Fitting a minibinder to a DUF4440 protein

How does a small helical protein cover a surface that is both greasy and charged? The target, a DUF4440 domain-containing protein from Massilia, presents strands rich in phenylalanine beside loops and helices studded with arginine. An 88-residue minibinder has to shield the hydrocarbon from water while leaving polar groups either solvated or paired. Every structure here is computed, and every change in binding is judged from a predicted interface, with nothing measured at the bench.

The target sequence is: MRLALLYAEDASVLLPTGQTLRGRDAIAAYYSKLPAVKERDRRRIGPRKFFFFPPVVHATATASGRHGEKHSFLDILVQQSDGSFLFSFSSWTLR

The starting binder, our first parent sequence, is: KKKKKKKEEEKNSYLYYIALEMLDIFKEFKKFAKAILKAMKKGGGKIPDPIQKALNLYMPPVTDPSDVKKVIKLLDKNIEIVEDLLDS

A model of the two together, with the target as the first chain:
């Protein structure tokens, strides 16, 4: 629950299944049900590319799994009125 | 204390894993912002034109180093928040 505060209240997450989680509470609830990630299964995310067009930041990256699986990541951060950055949109897809 | 360290090595929260990735995003963005500030120092307060031309795909022109310094300071605050959340 506390880590969900890194998301904006109205944030969205697009899952690789096509399901969209809408709102901080739905995001927290979904992630709380997922199994822990074992160290060997942690994805190795490559260097991120940043696109900063205030108040919006896009961060994109790719990752490779143990068996050559490729994943694409997009995170959109929006600068808040107090200047802090919160996650407004996240997606993770198989390529 | 010793048992606490062992249990923390078995972190069973997907959210903890996501927060580690978010922390990396903030730290990498801070490195990007510092590189911009360094380029502006070389350009007498602005990004040199050849470098800005390459950067136009990623950001609009930045005219004031204080704007970049402000972003860095805000990212330091974001990083502190995430680190506190991970530690608690």
């Amino acid at each position: 629950m506390r880590l969900a505060l890194l998301y904006a209240e109205d944030a969205s997450v697009l899952l690789p299944t096509g399901q969209t989680l809408r709102g901080r509470d739905a995001i927290a609830a979904y992630y709380s049900k997922l199994p822990a990630v074992k160290e060997r299964d942690r994805r190795r995310i490559g260097p991120r590319k940043f696109f900063f067009f205030p108040p919006v930041v896009h961060a994109t990256a790719t990752a490779s799994g143990r068996h050559g699986e490729k994943h694409s990541f997009l995170d959109i951060l929006v600068q808040q009125s107090d200047g802090s950055f919160l996650f407004s949109f996240s997606s993770w897809t198989l390529r | 204390k010793k048992k606490k360290k062992k249990k923390e090595e078995e972190k069973n929260s997907y959210l903890y894993y996501i927060a580690l990735e978010m922390l990396d995003i903030f730290k990498e963005f801070k490195k990007f912002a510092k590189a911009i500030l360094k380029a502006m120092k070389k350009g007498g307060g602005k990004i040199p034109d050849p470098i800005q031309k390459a950067l136009n795909l990623y950001m609009p022109p930045v005219t004031d180093p204080s704007d970049v310094k402000k972003v860095i300071k805000l990212l330091d605050k974001n990083i502190e928040i995430v680190e506190d959340l991970l530690d608690s």

1. What happens when p.Tyr14Phe removes a hydroxyl from the binder's second helix and p.Phe29Tyr adds one? Tyr14 rests against target Tyr31, Leu34 and Val37, and Phe29 against target Phe50, Phe52, Val57 and Phe85. The result is a predicted loss, with no reliable placement of the binder. A hydroxyl may be costly among those phenylalanines, but either substitution could be responsible.

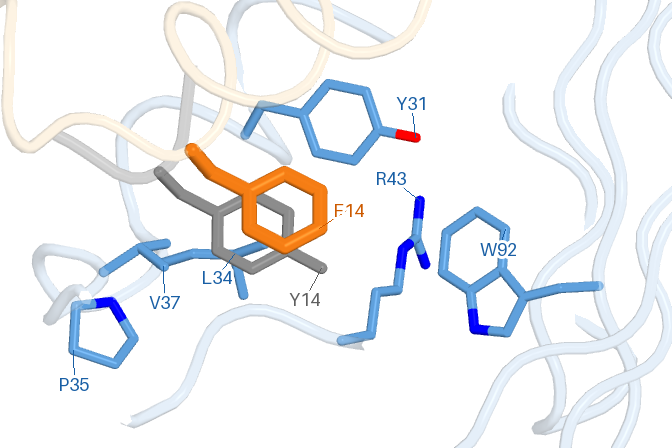
The p.Tyr14Phe site, with the old side chain gray, the new one orange, and target residues including Tyr31, Leu34 and Val37 blue. Only one of the repeated predictions is pictured each time, with dashes for its possible hydrogen bonds; only those that persist from model to model count as bonds in the text.

2. Can a ring replace a charge, as in p.Glu21Phe? Binder Glu21 forms a salt bridge with target Arg43 and touches Ile45. The predicted loss is large, and the binding arrangement becomes uncertain. Phenylalanine cannot pair with arginine's charge as glutamate does, which plausibly explains the cost.

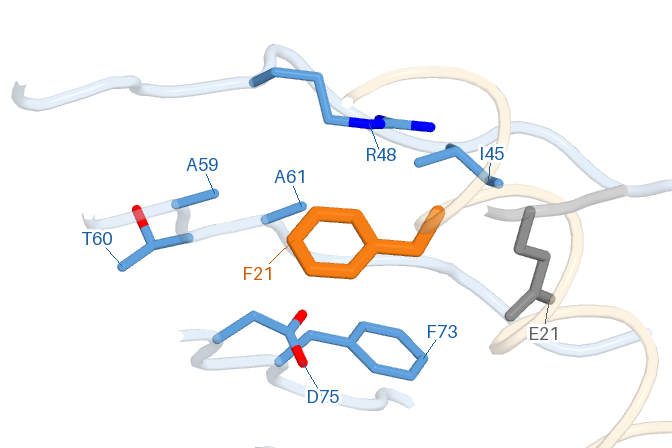
Binder p.Glu21Phe near target Ile45, Arg48, Phe73 and Asp75.

3. What does p.Ala19Leu do where the binder's small alanine meets target Leu3? It brings a predicted loss. Leucine's branched bulk may fit poorly here, though there is no dependable model of the complex to confirm that.

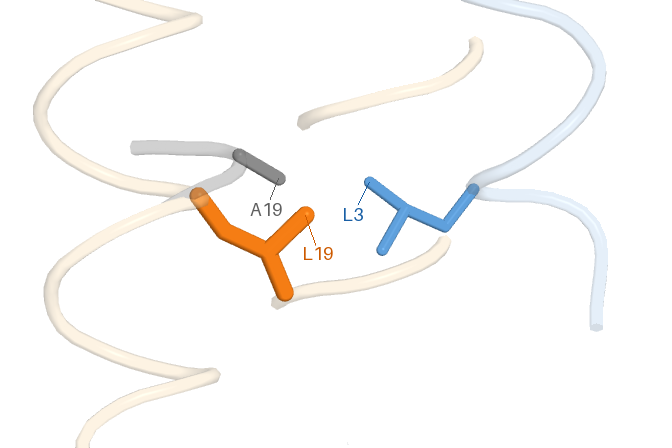
Binder p.Ala19Leu beside target Leu3.

4. How does p.Phe26Glu fare, given that binder Phe26 lies on target Leu77, Phe85 and Phe87? A large predicted loss follows, leaving the new contacts unresolved. The likely problem is the price of taking a carboxylate out of water and setting it on hydrophobic strands.

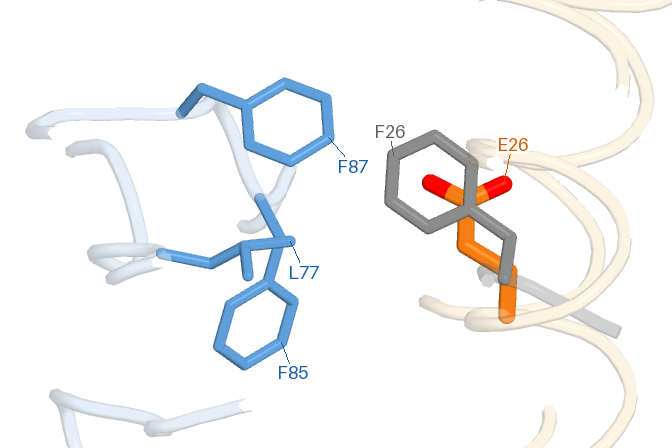
Binder p.Phe26Glu with target Leu77, Phe85 and Phe87.

5. What if p.Tyr14Arg, p.Met22Leu and p.Phe26Lys arrive together? Binder Tyr14 and Phe26 cover the patches around target Tyr31 and Leu77, while Met22 reaches target Leu6, Tyr7 and Phe87. This design shows a predicted loss and cannot be positioned with confidence. Trading rings for charges on nonpolar surfaces is a reasonable suspect, but the effects cannot be separated.

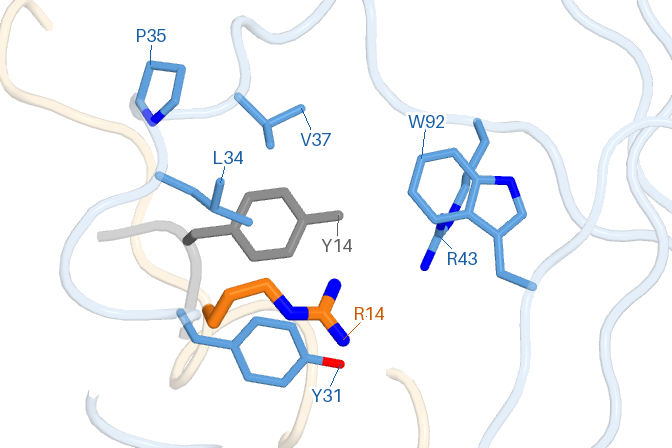
Binder p.Tyr14Arg, laid onto the earlier design's pose, near target Tyr31, Leu34 and Val37.

6. Are hydrophobic side chains interchangeable in p.Ile18Met with p.Phe26Ile? Binder Ile18 touches target Tyr31, and Phe26 covers target Leu77, Phe85 and Phe87. Predicted binding is about level, so the parent sequence stays. Met18 reaches both Tyr31 and Phe87, Ile26 makes no lasting contact, and binder Glu21 switches its salt bridge from target Arg43 to Arg48. Perhaps position 26 tolerates a smaller nonpolar residue, or perhaps methionine compensates.

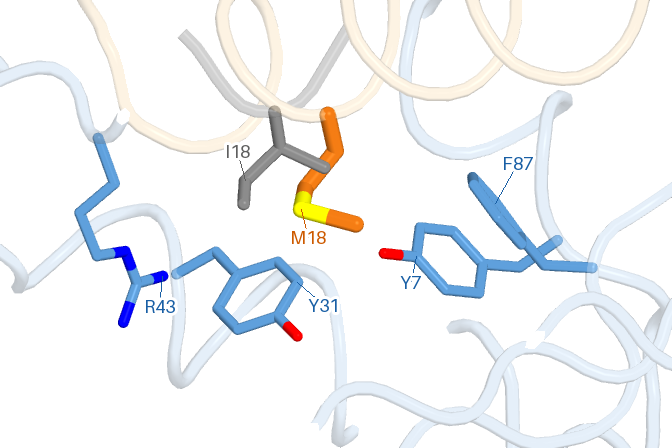
Binder p.Ile18Met among target Tyr7, Tyr31, Arg43 and Phe87.

7. What comes of p.Leu57Ile in the third helix and p.Asn78Trp in the fourth? Binder Leu57 grazes target Phe51 and Phe53, while Asn78 lies against target Phe85 and hydrogen-bonds to its backbone. We get a large predicted loss and no trustworthy complex. Replacing a compact, hydrogen-bonded amide with a bulky indole seems the likelier cause, although it is not tested alone.

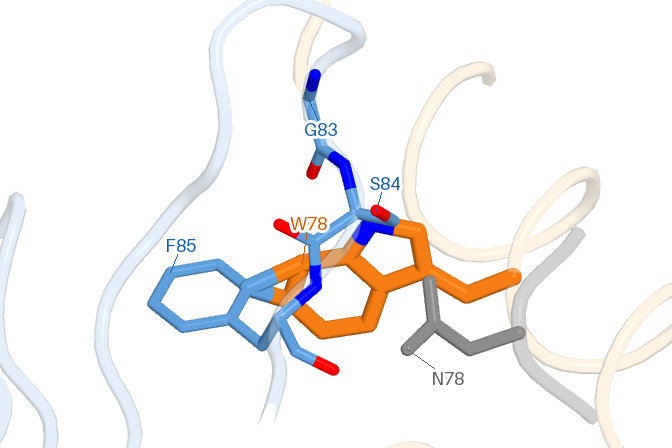
Binder p.Asn78Trp beside target Gly83, Ser84 and Phe85.

8. How does the interface respond to p.Leu15Ile with p.Leu57Asp? Binder Leu15 contacts target Leu3 and Tyr31, and Leu57 skims target Phe51 and Phe53. The answer is a predicted loss. Ile15 keeps those partners and adds target Ala4, while Asp57 only brushes Phe51. Elsewhere, binder Asn78 loses its packing against target Phe85, and binder Ser88 its backbone hydrogen bond to target Arg2. An acid beside aromatic rings may be unfavorable, but the contacts do not settle the cause.

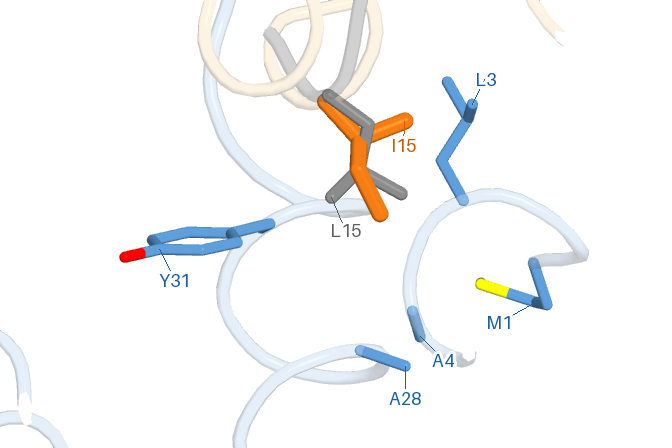
Binder p.Leu15Ile with target Leu3, Ala4 and Tyr31.

9. Can the start of the second helix take p.Tyr14Val, p.Leu15Pro and p.Tyr17Ile? Binder Tyr14 and Leu15 both meet target Tyr31, while Tyr17 contacts target Val37 and Arg42 and hydrogen-bonds to Arg43. The combination gives a predicted loss, with its geometry in doubt. Proline may disturb the helix, and neither valine nor isoleucine offers tyrosine's reach or hydroxyl.

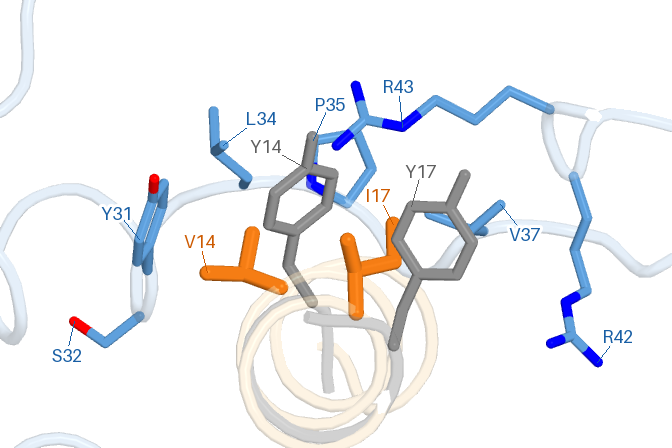
Binder p.Tyr14Val and p.Tyr17Ile, laid onto the earlier design's pose, near target Tyr31, Val37, Arg42 and Arg43.

10. What follows when p.Leu57Lys and p.Leu85Glu turn leucines into charges? Binder Leu57 lightly touches target Phe51 and Phe53, and Leu85 sits against target Arg2 and Leu6. The prediction hardly moves. Lys57 keeps the same glancing contacts, and Glu85 meets target Leu3. Both positions probably lie near enough to water to accommodate these charges.

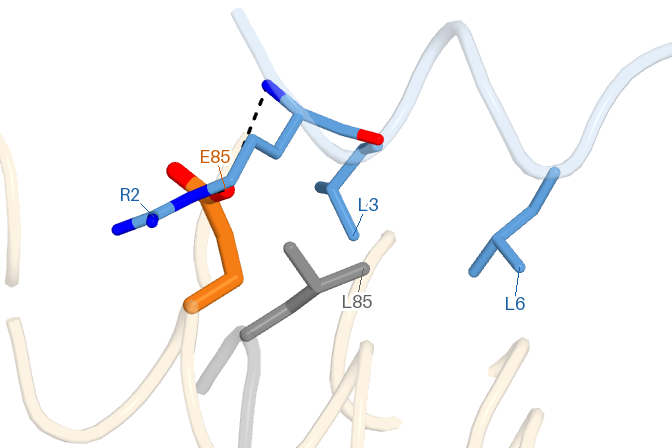
Binder p.Leu85Glu near target Arg2, Leu3 and Leu6.

11. Do p.Glu8Ala in the first helix and p.Asn12Met in the following loop matter? Binder Glu8 has no consistent partner, and Asn12 just reaches target Ala36. This is a predicted gain, and both substitutions enter the parent sequence. Met12 makes a backbone-to-backbone hydrogen bond with target Val37 and nestles against Val37, Glu39 and Arg42, while Ala8 brushes target Lys38 and Glu39. Binder Lys11 also settles against target Ala36 and Lys38. The better-seated loop probably helps, though the credit belongs to the pair.

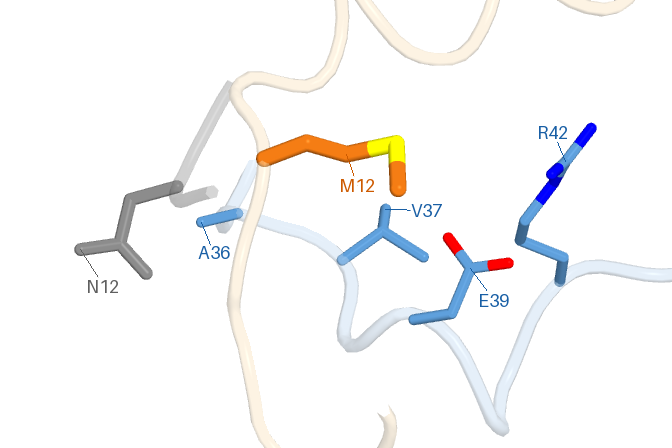
Binder p.Asn12Met with target Ala36, Val37, Glu39 and Arg42.

12. What does an aromatic ring do in p.Leu57Phe, where the binder's leucine only skirts target Phe51 and Phe53? Predicted binding stays much the same, and leucine is retained. Phe57 does lie against Phe51, but binder Pro60 gives up target Phe53. Contacts appear to be redistributed with little net benefit.

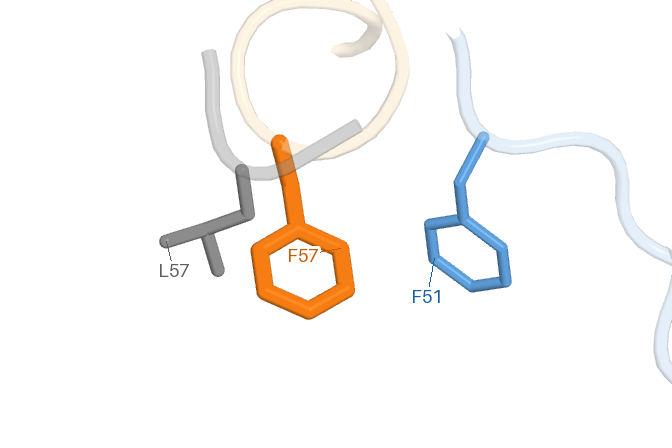
Binder p.Leu57Phe beside target Phe51.

13. Does p.Ala8Lys make a difference, with binder Ala8 faintly touching target Lys38 and Glu39? Neither a gain nor a loss is predicted, so alanine stays. Lys8 finds no stable partner, suggesting that a nearby acid is not enough to secure a salt bridge.

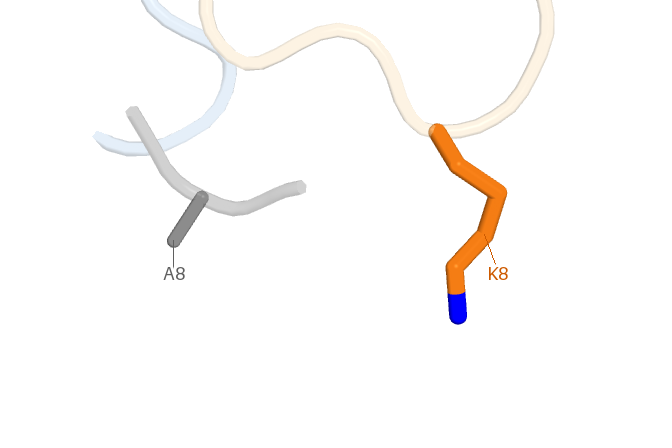
Binder p.Ala8Lys, with the old binder laid onto the new pose and no target residue close enough to draw.

14. Can a small, uncharged residue serve in p.Phe26Ser, replacing the binder's ring on target Leu77, Phe85 and Phe87? The design suffers a large predicted loss, and no convincing complex emerges. Glutamate and lysine here also accompany losses, whereas the isoleucine design holds level, so nonpolar character seems to be what this position needs.

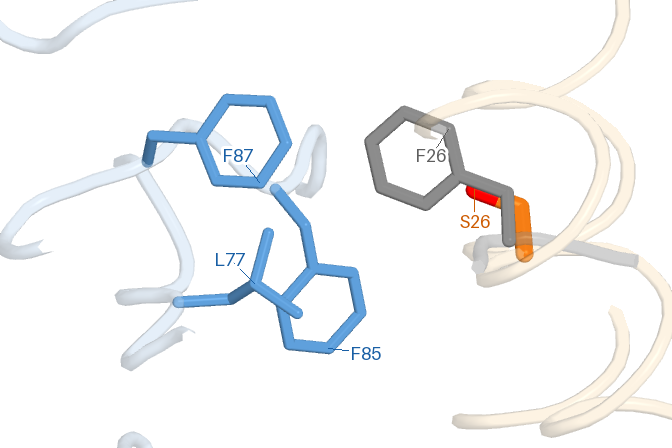
Binder p.Phe26Ser facing target Leu77, Phe85 and Phe87.

15. What should we expect from p.Lys7Arg, p.Tyr14Phe and p.Ile25Phe? Binder Lys7 has no regular contact, Tyr14 meets target Tyr31, Leu34 and Val37, and Ile25 meets target Arg48, Asp75 and Phe87. Together they produce a predicted loss. Arg7 grazes target Glu39, Phe14 keeps tyrosine's partners, and Phe25 adds target Phe50, Ala59 and Leu77. However, binder Tyr17 and Leu20 lose packing against target Arg43 and Arg42, respectively. The larger residue at 25 may shift the helix, or the missing hydroxyl at 14 may matter.

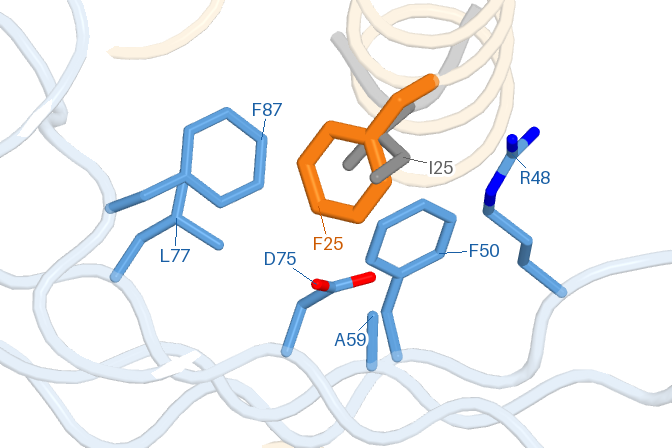
Binder p.Ile25Phe among target Arg48, Phe50, Ala59, Asp75, Leu77 and Phe87.

16. Is there room for p.Ala19Lys where binder Ala19 touches target Leu3? The predicted outcome is essentially unchanged, and the parent sequence stands. Lys19 keeps the Leu3 contact while nearby interactions reshuffle. Size alone therefore seems not to explain the earlier loss with leucine. An unbranched chain may bend toward water more easily, although the parent sequence also differs.

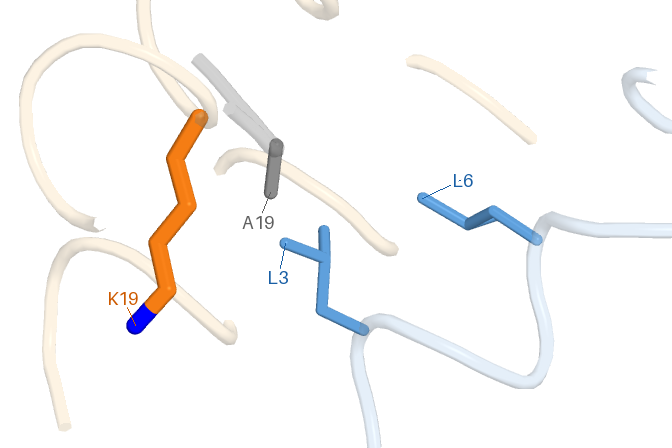
Binder p.Ala19Lys near target Leu3 and Leu6.

17. What happens when p.Leu74Gly strips the fourth helix of a side chain that rests on target Gly83? The predicted gain is large, and Gly74 joins the parent sequence. Glycine makes only light contact with target Asp82, Gly83 and Ser84, but binder Lys70 now hydrogen-bonds to the backbone of target Ser81, and binder Ile18 and Met22 reach target Leu3. Although glycine usually destabilizes helices, removing bulk here probably lets the binder settle closer.

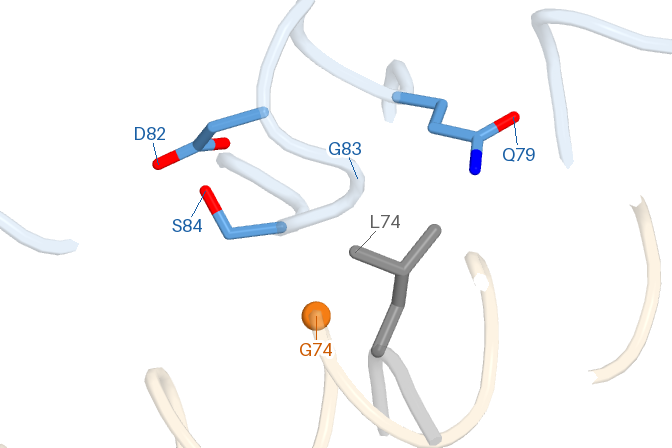
Binder p.Leu74Gly beside target Gln79, Asp82, Gly83 and Ser84.

18. How do p.Met12Asn and p.Asn78Ile fare together? Binder Met12 and Asn78 lie against target Val37 and Phe85, respectively, each hydrogen-bonding to its partner's backbone. They incur a large predicted loss. Asn12 merely skims target Ala36, Val37 and Lys38, Ile78 contacts target Leu6, and binder Glu9 loses its salt bridges to target Lys38 and Arg40. Losing the backbone bonds probably loosens both regions, though we cannot apportion the cost.

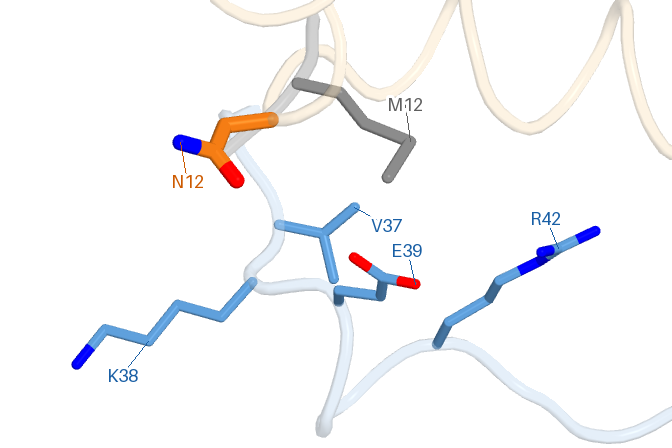
Binder p.Met12Asn with target Val37, Lys38, Glu39 and Arg42.

19. What do p.Leu15Glu, p.Tyr17Glu and p.Phe32Leu do along the second helix? Binder Leu15 touches target Leu3, Tyr31 and Ser32, Tyr17 engages target Val37, Arg42 and Arg43, and Phe32 meets target Phe50. A predicted gain results, and all three are kept. Glu17 preserves the Arg42 contact and the hydrogen bond to Arg43's backbone, and adds a salt bridge with target Arg95, whose backbone now bonds to binder Tyr14. Glu15 still touches Tyr31, and Leu32 still touches Phe50. An acid among arginines is an appealing explanation, but no design isolates it.

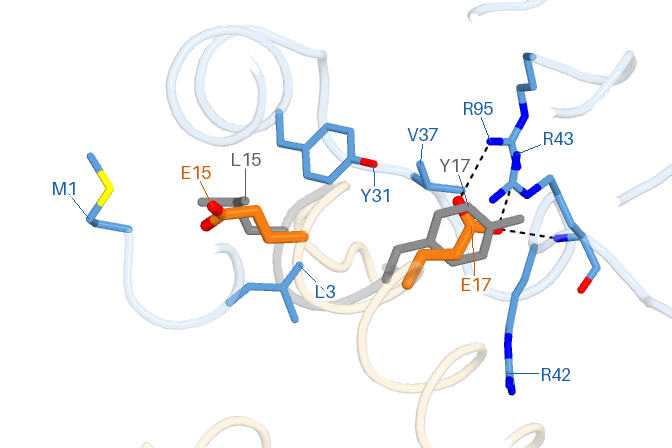
Binder p.Tyr17Glu and p.Leu15Glu near target Tyr31, Arg42, Arg43 and Arg95.

The best design overall carries p.Glu8Ala, p.Asn12Met, p.Leu15Glu, p.Tyr17Glu, p.Phe32Leu and p.Leu74Gly, for a large predicted gain over the start.

Its sequence is: KKKKKKKAEEKMSYEYEIALEMLDIFKEFKKLAKAILKAMKKGGGKIPDPIQKALNLYMPPVTDPSDVKKVIKGLDKNIEIVEDLLDS

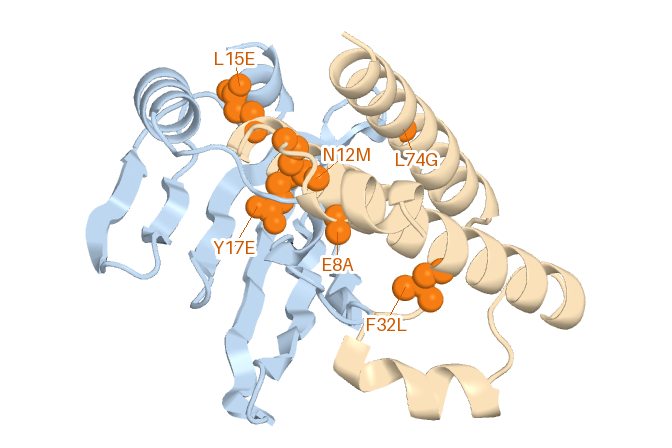
The whole final complex, with the target pale blue, the binder pale orange, and side chains that differ from the start as orange spheres.

So what does this target want? The predictions favor a nonpolar face on the binder's second helix, with Ile18, Met22, Ile25, Phe26 and Phe29 covering the target from Leu3 and Tyr31 to the aromatic strands. Alongside it they favor acids, with binder Glu17, Glu21, Asp24 and Glu28 paired to target Arg95, Arg43, Arg42 and Arg48, respectively. They also favor hydrogen bonds to the target's backbone from binder Met12, Tyr58 and Asn78, and glycine at 74, where the fourth helix passes target Gly83.

The clearest things to avoid, by these predictions, are a polar residue at binder position 26, a ring in place of Glu21, and leucine at 19. Binder Tyr14 and Asn78 also look worth keeping, since every design that replaces either shows a predicted loss, though always in the company of other substitutions.